# Mutating an antibody Fv against a polymer-forming cytoskeletal protein

The target is a polymer-forming cytoskeletal protein from Bacillota: MEEKRGNRQIQTVIGKETSFQGTISSTENIQIDGKQEGEITTKGTIIISETGEGQGTVHADNLFIAGALQGEAKITRKLEIFATGKFQGEAEMAIFIVEEGAGFHGTCQQNKK

The starting Fv, numbered sequentially along each chain: VH: QVQLQESGPGLVKPSETLSLTCTVSGFSGSKSSLHWVRQAPGKGLEWLGVIEFTGDTDYNTPFTSRLTISVDTSKNQFSLKLSSVTAADTAVYYCARELSLSKLHWGQGTLVTVSS VL: EIVLTQSPDFQSVTPKEKVTITCRASQSVVIALHWYQQKPDQSPKLLIKHASTLLSGIPSRFSGSGSGTDFTLTINSLEAEDAATYYCQQNLFDYLTFGQGTKLEIK

The two are predicted to dock like this:
Amino acid sequence: MEEKRGNRQIQTVIGKETSFQGTISSTENIQIDGKQEGEITTKGTIIISETGEGQGTVHADNLFIAGALQGEAKITRKLEIFATGKFQGEAEMAIFIVEEGAGFHGTCQQNKK
Amino acid sequence: QVQLQESGPGLVKPSETLSLTCTVSGFSGSKSSLHWVRQAPGKGLEWLGVIEFTGDTDYNTPFTSRLTISVDTSKNQFSLKLSSVTAADTAVYYCARELSLSKLHWGQGTLVTVSS
Amino acid sequence: EIVLTQSPDFQSVTPKEKVTITCRASQSVVIALHWYQQKPDQSPKLLIKHASTLLSGIPSRFSGSGSGTDFTLTINSLEAEDAATYYCQQNLFDYLTFGQGTKLEIK
Repeated sequence: MEEKRGNRQIQTVIGKETSFQGTISSTENIQIDGKQEGEITTKGTIIISETGEGQGTVHADNLFIAGALQGEAKITRKLEIFATGKFQGEAEMAIFIVEEGAGFHGTCQQNKK
Repeated sequence: QVQLQESGPGLVKPSETLSLTCTVSGFSGSKSSLHWVRQAPGKGLEWLGVIEFTGDTDYNTPFTSRLTISVDTSKNQFSLKLSSVTAADTAVYYCARELSLSKLHWGQGTLVTVSS
Repeated sequence: EIVLTQSPDFQSVTPKEKVTITCRASQSVVIALHWYQQKPDQSPKLLIKHASTLLSGIPSRFSGSGSGTDFTLTINSLEAEDAATYYCQQNLFDYLTFGQGTKLEIK
């Protein structure tokens, strides 16, 4: 039986001192340490670190928020907001995890599976 | 309260297959993952693999050719099989259930010795 | 693969002193880093999740800090019962790795 291995490496990083506006389309894991405005679409995981700030729309398999995200999150599997994280807007996910201390303002729809 | 209990033979001969079961009681949620972790005597913790709530498995790289993790829903039991064992596979084997947000609930562990 | 490296491997300490254990990740784990205590012949016991969140029932002398790649576990007035091996563990991408462990002994 062959088993699918998840991608375990971060291949794209928007650095802490970087401000990017535009559209990112990828199949890989993306980490945002700086500022990103626009749309991010990936088949992998998006990580918004504690210094990261996002605005716009994100589409991903998983989304981890330790910084800030404002806009829409359309997540096929897991959305996790760490204790330091803040989200404002609309979110869709299959698994929704909000740590004590995290901020969530807006609406969510938990999809089956 | 979730309880996990590992069981299996304590002694396995080299080149044979190590088989363990983990019996879960007190909870049967379908949205959590079950991990297997081992610890050789005097050594650190080593992750072997996981079975996700979807039924998907993922194995630590050194074990991908020898390890099988499965579940028998009729018995509420999880199984580990490790083939072609050597003395290096002597360890305490733990099952651990991921309840939420990286909180693992561990079984007692069971010692398996690989010796002729 | 994400590798966790702890320091020190071993420390002999006097009761009531402050103990600091570090864990460095080979790539960022954000705050998906957790600390366990393991006493001989026992299963690991979770002390701190997500870098700094102390679990219920764990003495307040334990604290954690850090994010990204560098993390610290602190015991602010060591007690005899704290003699144990401590592990950091990450699970950012749904697989686990453990640090090699730090053994604390009481002088």

All structures and binding outcomes here are computed predictions, not measurements.

## Heavy Glu52Asp

Problem: Does heavy Glu52Asp improve binding to the target?

Solution: No; predicted binding is about the same. The shorter acid keeps the salt bridge to target Arg77 and adds one to target Lys4, so either length seems acceptable. The starting design remains the running best.

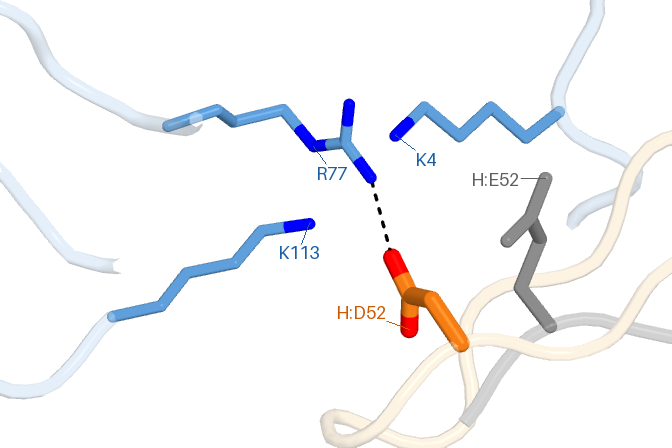
Heavy Glu52Asp, old side chain gray and new orange, is shown with target Lys4, Arg77 and Lys113 in blue. Throughout, dashed lines are the polar contacts of just the one model drawn; the discussion ignores those that don't recur across predictions.

## Heavy Glu52Tyr and light Tyr95Asn

Problem: Do heavy Glu52Tyr and light Tyr95Asn affect binding?

Solution: They seem to: predicted binding weakens sharply. The original residues pair with target Arg77 and rest against target Arg8, respectively. Losing either contact could matter, but the variant cannot be placed reliably on the target.

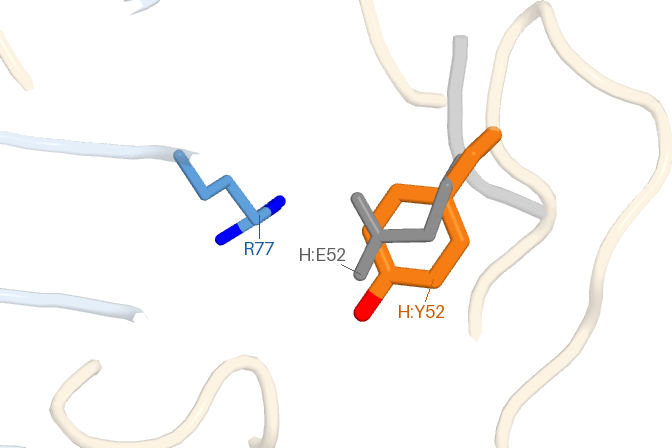
Heavy Glu52Tyr is overlaid on the earlier pose beside target Arg77.

## Light Lys49Leu and Asp94Leu

Problem: How do light Lys49Leu and Asp94Leu rate as modifications?

Solution: Very harmful to predicted binding, most likely. Light Lys49 only grazes target Glu99, whereas light Asp94 in CDR-L3 bridges target Arg77 and Lys78. Removing the acid is the likelier cause, though no dependable pose emerges to support this.

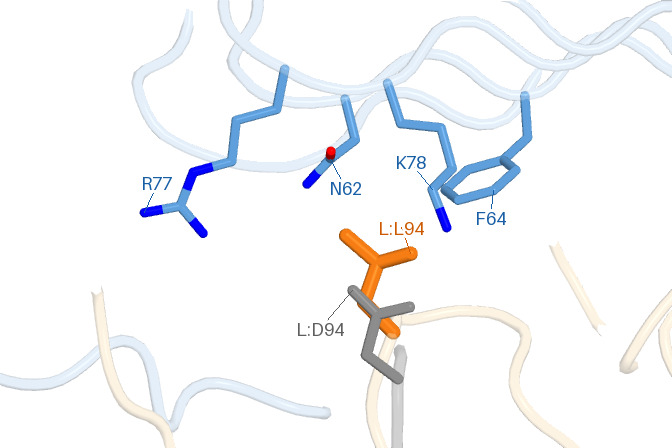
Light Asp94Leu is shown with target Asn62, Phe64, Arg77 and Lys78.

## Light Tyr95Pro

Problem: Is the light Tyr95Pro variant an improvement?

Solution: No, a predicted regression. The tyrosine lies against target Arg8. Proline removes that aromatic surface and may reshape CDR-L3, although the variant's placement is uncertain.

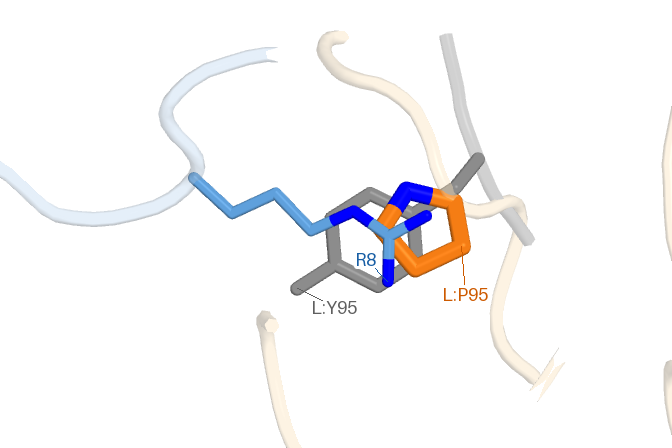
Light Tyr95Pro is overlaid on the earlier pose beside target Arg8.

## Heavy Leu101Glu and light Lys49Tyr

Problem: Do heavy Leu101Glu and light Lys49Tyr alter binding?

Solution: They don't appear to in the prediction. Heavy 101 in CDR-H3 gives up packing against target Ile97 and Glu99, and neither new residue holds a lasting contact. That packing seems dispensable in this pose. The starting design stays.

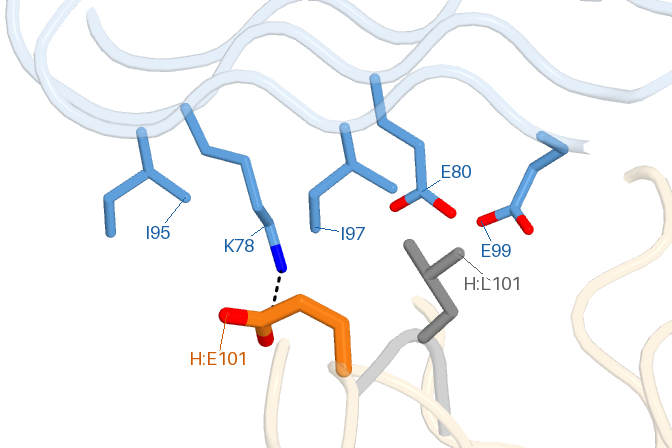
Heavy Leu101Glu is shown with target Lys78, Glu80, Ile95, Ile97 and Glu99.

## Heavy Ser33Asp

Problem: How does heavy Ser33Asp rate?

Solution: Beneficial to predicted binding, most likely. This CDR-H1 serine has no stable partner, while aspartate forms salt bridges with target Arg77 and Lys78. Heavy Glu98 also pairs with that lysine, and heavy Phe53 meets target Ala94. Better charge matching plausibly outweighs a few lost light-chain contacts. This variant becomes the running best.

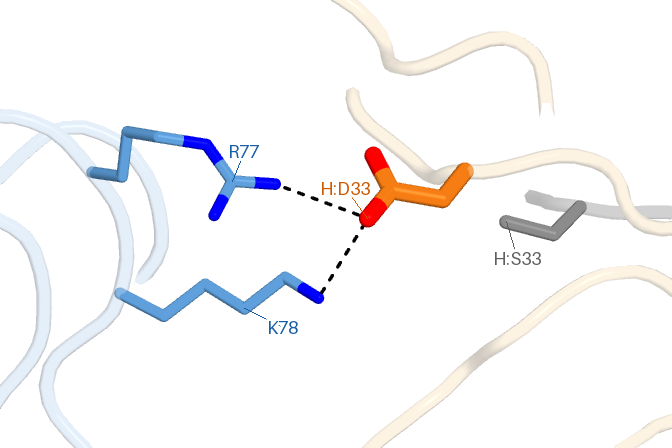
Heavy Ser33Asp is shown with target Arg77 and Lys78.

## Heavy Phe53Trp and light Phe93Gln

Problem: Do heavy Phe53Trp and light Phe93Gln improve on the running best?

Solution: No, modelled binding regresses. Heavy 53 keeps target Ile95 but loses Arg77 and Ala94. Light 93 trades broad packing, including target Arg8, Ile10 and Ile47, for a hydrogen bond to target Asn29. Reduced packing at either site could be responsible.

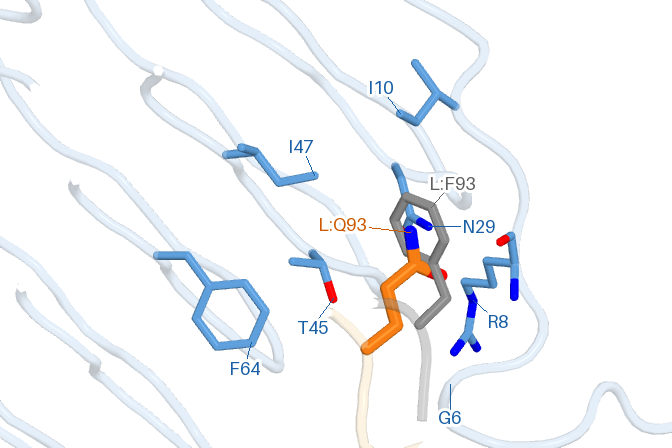
Light Phe93Gln is shown with target residues including Arg8, Ile10, Asn29 and Ile47.

## Heavy Leu99Gln and light Val30Phe

Problem: Do heavy Leu99Gln and light Val30Phe affect binding?

Solution: They seem to: predicted binding improves greatly. In CDR-L1, valine touches target Ile47 and Ser49; phenylalanine also reaches Ala66 and Phe82, covering more of a largely nonpolar patch. Heavy 99 only skims the target before and after. The ring is the more evident explanation, but neither mutation is tested alone. Both join heavy Ser33Asp in the running best.

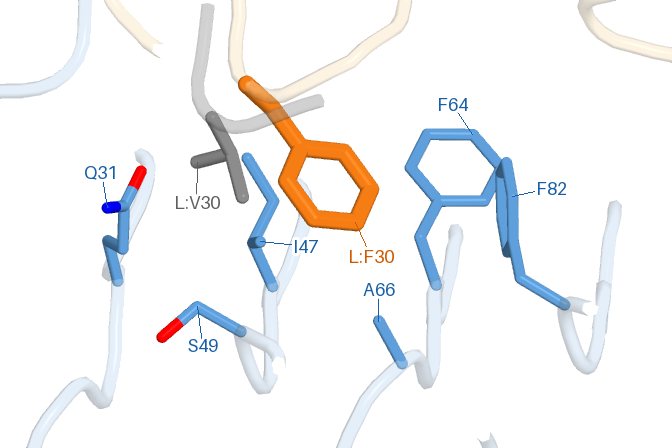
Light Val30Phe is shown with target residues including Ile47, Ser49, Ala66 and Phe82.

## Heavy Leu101Arg

Problem: How does heavy Leu101Arg rate as a modification?

Solution: Harmful, the prediction suggests. Leucine now sits against target Phe64 and Phe82, with a backbone hydrogen bond to Glu80. Arginine forms a salt bridge with target Glu80 but leaves Phe82, while heavy Ser100 and light Leu92 lose packing too. The charge pair apparently cannot repay those losses.

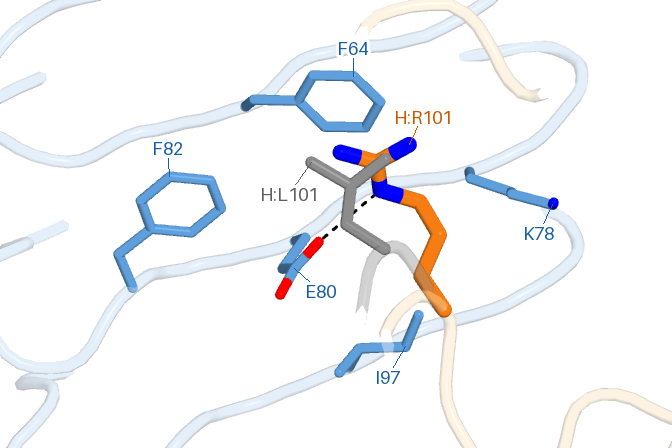
Heavy Leu101Arg is shown with target Phe64, Lys78, Glu80, Phe82 and Ile97.

## Heavy Tyr59Trp

Problem: Does heavy Tyr59Trp represent an improvement?

Solution: No; computed binding is neither better nor worse. Tyrosine only brushes the target's N-terminal stretch, while tryptophan leans on target Glu3 and makes a backbone hydrogen bond to Arg8. The contacts do not explain the lack of gain, and the mutation is not kept.

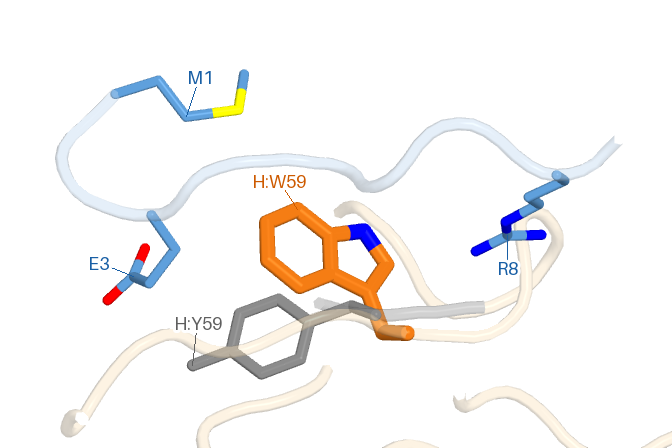
Heavy Tyr59Trp is shown with target Met1, Glu3 and Arg8.

## Heavy Leu101Arg and light Ile31Phe

Problem: Does combining heavy Leu101Arg with light Ile31Phe change binding?

Solution: It seems to: predicted binding is far weaker. Arginine again pairs with target Glu80, but lies near the like-charged target Lys78. Light 31 shifts to target Glu50 and Thr84. Both positions leave target Phe82, which may compound the repulsion.

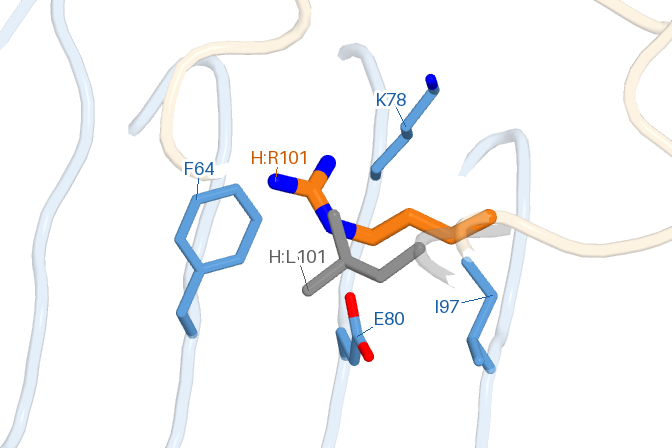
Heavy Leu101Arg is shown with target Phe64, Lys78, Glu80 and Ile97, the old binder overlaid on the new pose.

## Heavy Thr54Arg and Leu101Tyr

Problem: How do heavy Thr54Arg and Leu101Tyr rate?

Solution: Very harmful to modelled binding, most likely. Heavy 54, previously without a regular partner, pairs with target Asp61 but brings positive charge near target Lys4 and Arg77. Heavy 101 swaps target Phe64 and Phe82 for Lys78, which loses its bridge to heavy Asp33. Repulsion and lost packing may both contribute.

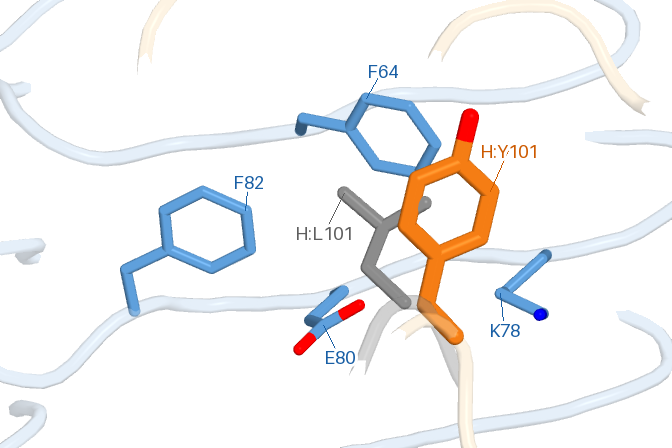
Heavy Leu101Tyr is shown with target Phe64, Lys78, Glu80 and Phe82.

## Heavy Phe53Met and light Ser28Glu

Problem: Is heavy Phe53Met with light Ser28Glu an improvement?

Solution: No, a large predicted regression. Heavy Phe53 covers target Arg77, Ala94 and Ile95, while light Ser28 hardly reaches target Ile10. Flexible methionine may replace the flat ring poorly, but without a trustworthy pose the cause stays open.

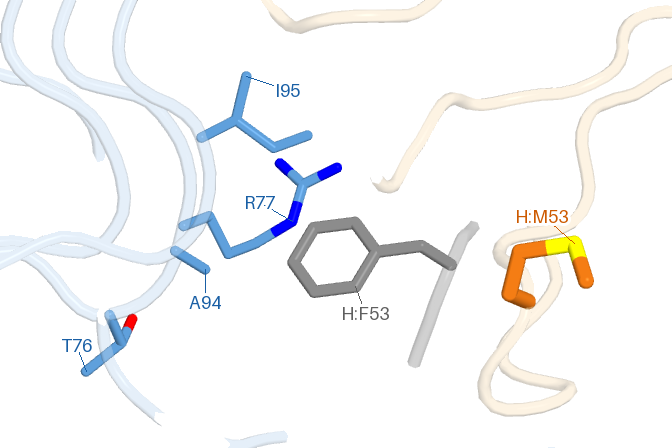
Heavy Phe53Met is overlaid on the earlier pose beside target Thr76, Arg77, Ala94 and Ile95.

## Light Phe30Tyr

Problem: Does light Phe30Tyr affect binding?

Solution: It seems to: predicted binding weakens. Tyrosine keeps the same packing partners and adds a hydrogen bond to the backbone of target Glu50, so the contacts do not explain the decline. Stripping water from the hydroxyl may cost more than the bond returns.

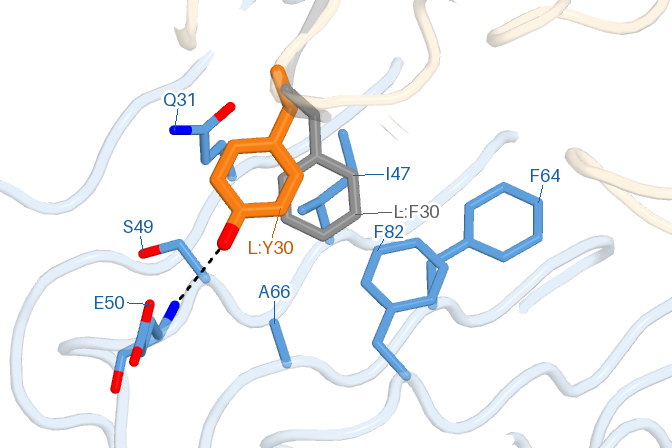
Light Phe30Tyr is shown with target residues including Ile47, Ser49, Glu50, Ala66 and Phe82.

## Heavy Tyr59Asn and light Phe93Tyr

Problem: How do heavy Tyr59Asn and light Phe93Tyr rate?

Solution: Harmful to predicted binding, most likely. Heavy 59 stays peripheral, while light 93 retains only target Ile10 from its broad footprint. Target Arg8 also loses heavy Asp58 and light Tyr95, and new contacts with target Arg5 and Asn62 apparently fail to compensate.

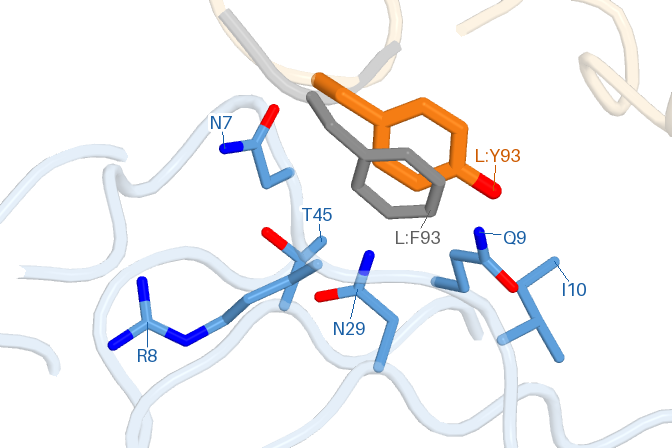
Light Phe93Tyr is shown with target Asn7, Arg8, Gln9, Ile10, Asn29 and Thr45.

## Heavy Glu52Arg and light Phe30Leu

Problem: Do heavy Glu52Arg and light Phe30Leu improve binding?

Solution: No, computed binding regresses steeply. Heavy 52 now faces target Arg77 with a like charge in place of a salt bridge, and light Leu30 falls short of target Ala66 and Phe82. Either change could account for the drop.

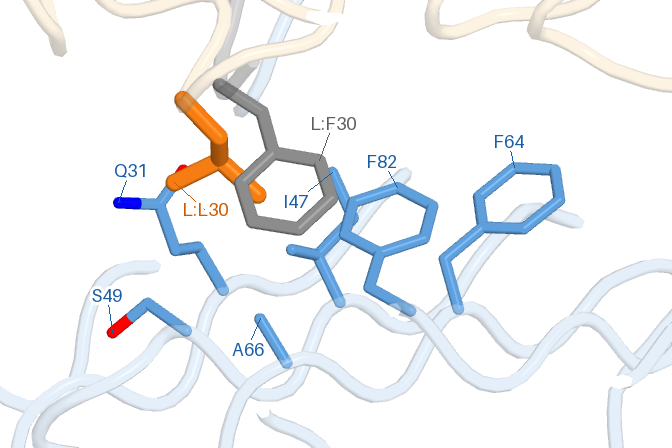
Light Phe30Leu is shown with target residues including Ile47, Ser49, Ala66 and Phe82.

## What this target wants from a binder

The overall best design, predicted to bind far better than the start, carries heavy Ser33Asp, heavy Leu99Gln and light Val30Phe: VH: QVQLQESGPGLVKPSETLSLTCTVSGFSGSKSDLHWVRQAPGKGLEWLGVIEFTGDTDYNTPFTSRLTISVDTSKNQFSLKLSSVTAADTAVYYCAREQSLSKLHWGQGTLVTVSS VL: EIVLTQSPDFQSVTPKEKVTITCRASQSVFIALHWYQQKPDQSPKLLIKHASTLLSGIPSRFSGSGSGTDFTLTINSLEAEDAATYYCQQNLFDYLTFGQGTKLEIK

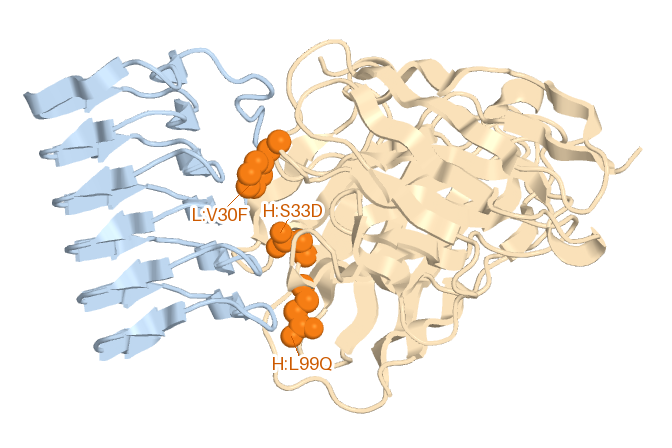
The final complex shows the target pale blue, the binder pale orange and the mutated side chains as orange spheres.

In this moderately confident interface, the predictions favor acids facing the target's basic residues. Heavy Asp33 and light Asp94 engage target Arg77 and Lys78, heavy 52 reaches target Arg77 as either Glu or Asp, and heavy Asp58 pairs with target Arg5 and Arg8.

They also favor nonpolar cover for target Ile47, Phe64, Ala66 and Phe82, supplied by light Phe30, Ile31 and Leu92 with heavy Leu101. Phenylalanine appears preferable at heavy 53, against target Ala94 and Ile95, and at light 93, against target Arg8 through Ile10, although both are varied only alongside other mutations. At light 95, tyrosine against target Arg8 fares better than proline.

The predictions argue against positive charge near target Arg77 and Lys78, residues bulkier than leucine at heavy 101, and a hydroxyl on the light 30 ring. An extra hydrogen bond or salt bridge does not ensure better predicted binding, especially when it costs existing packing.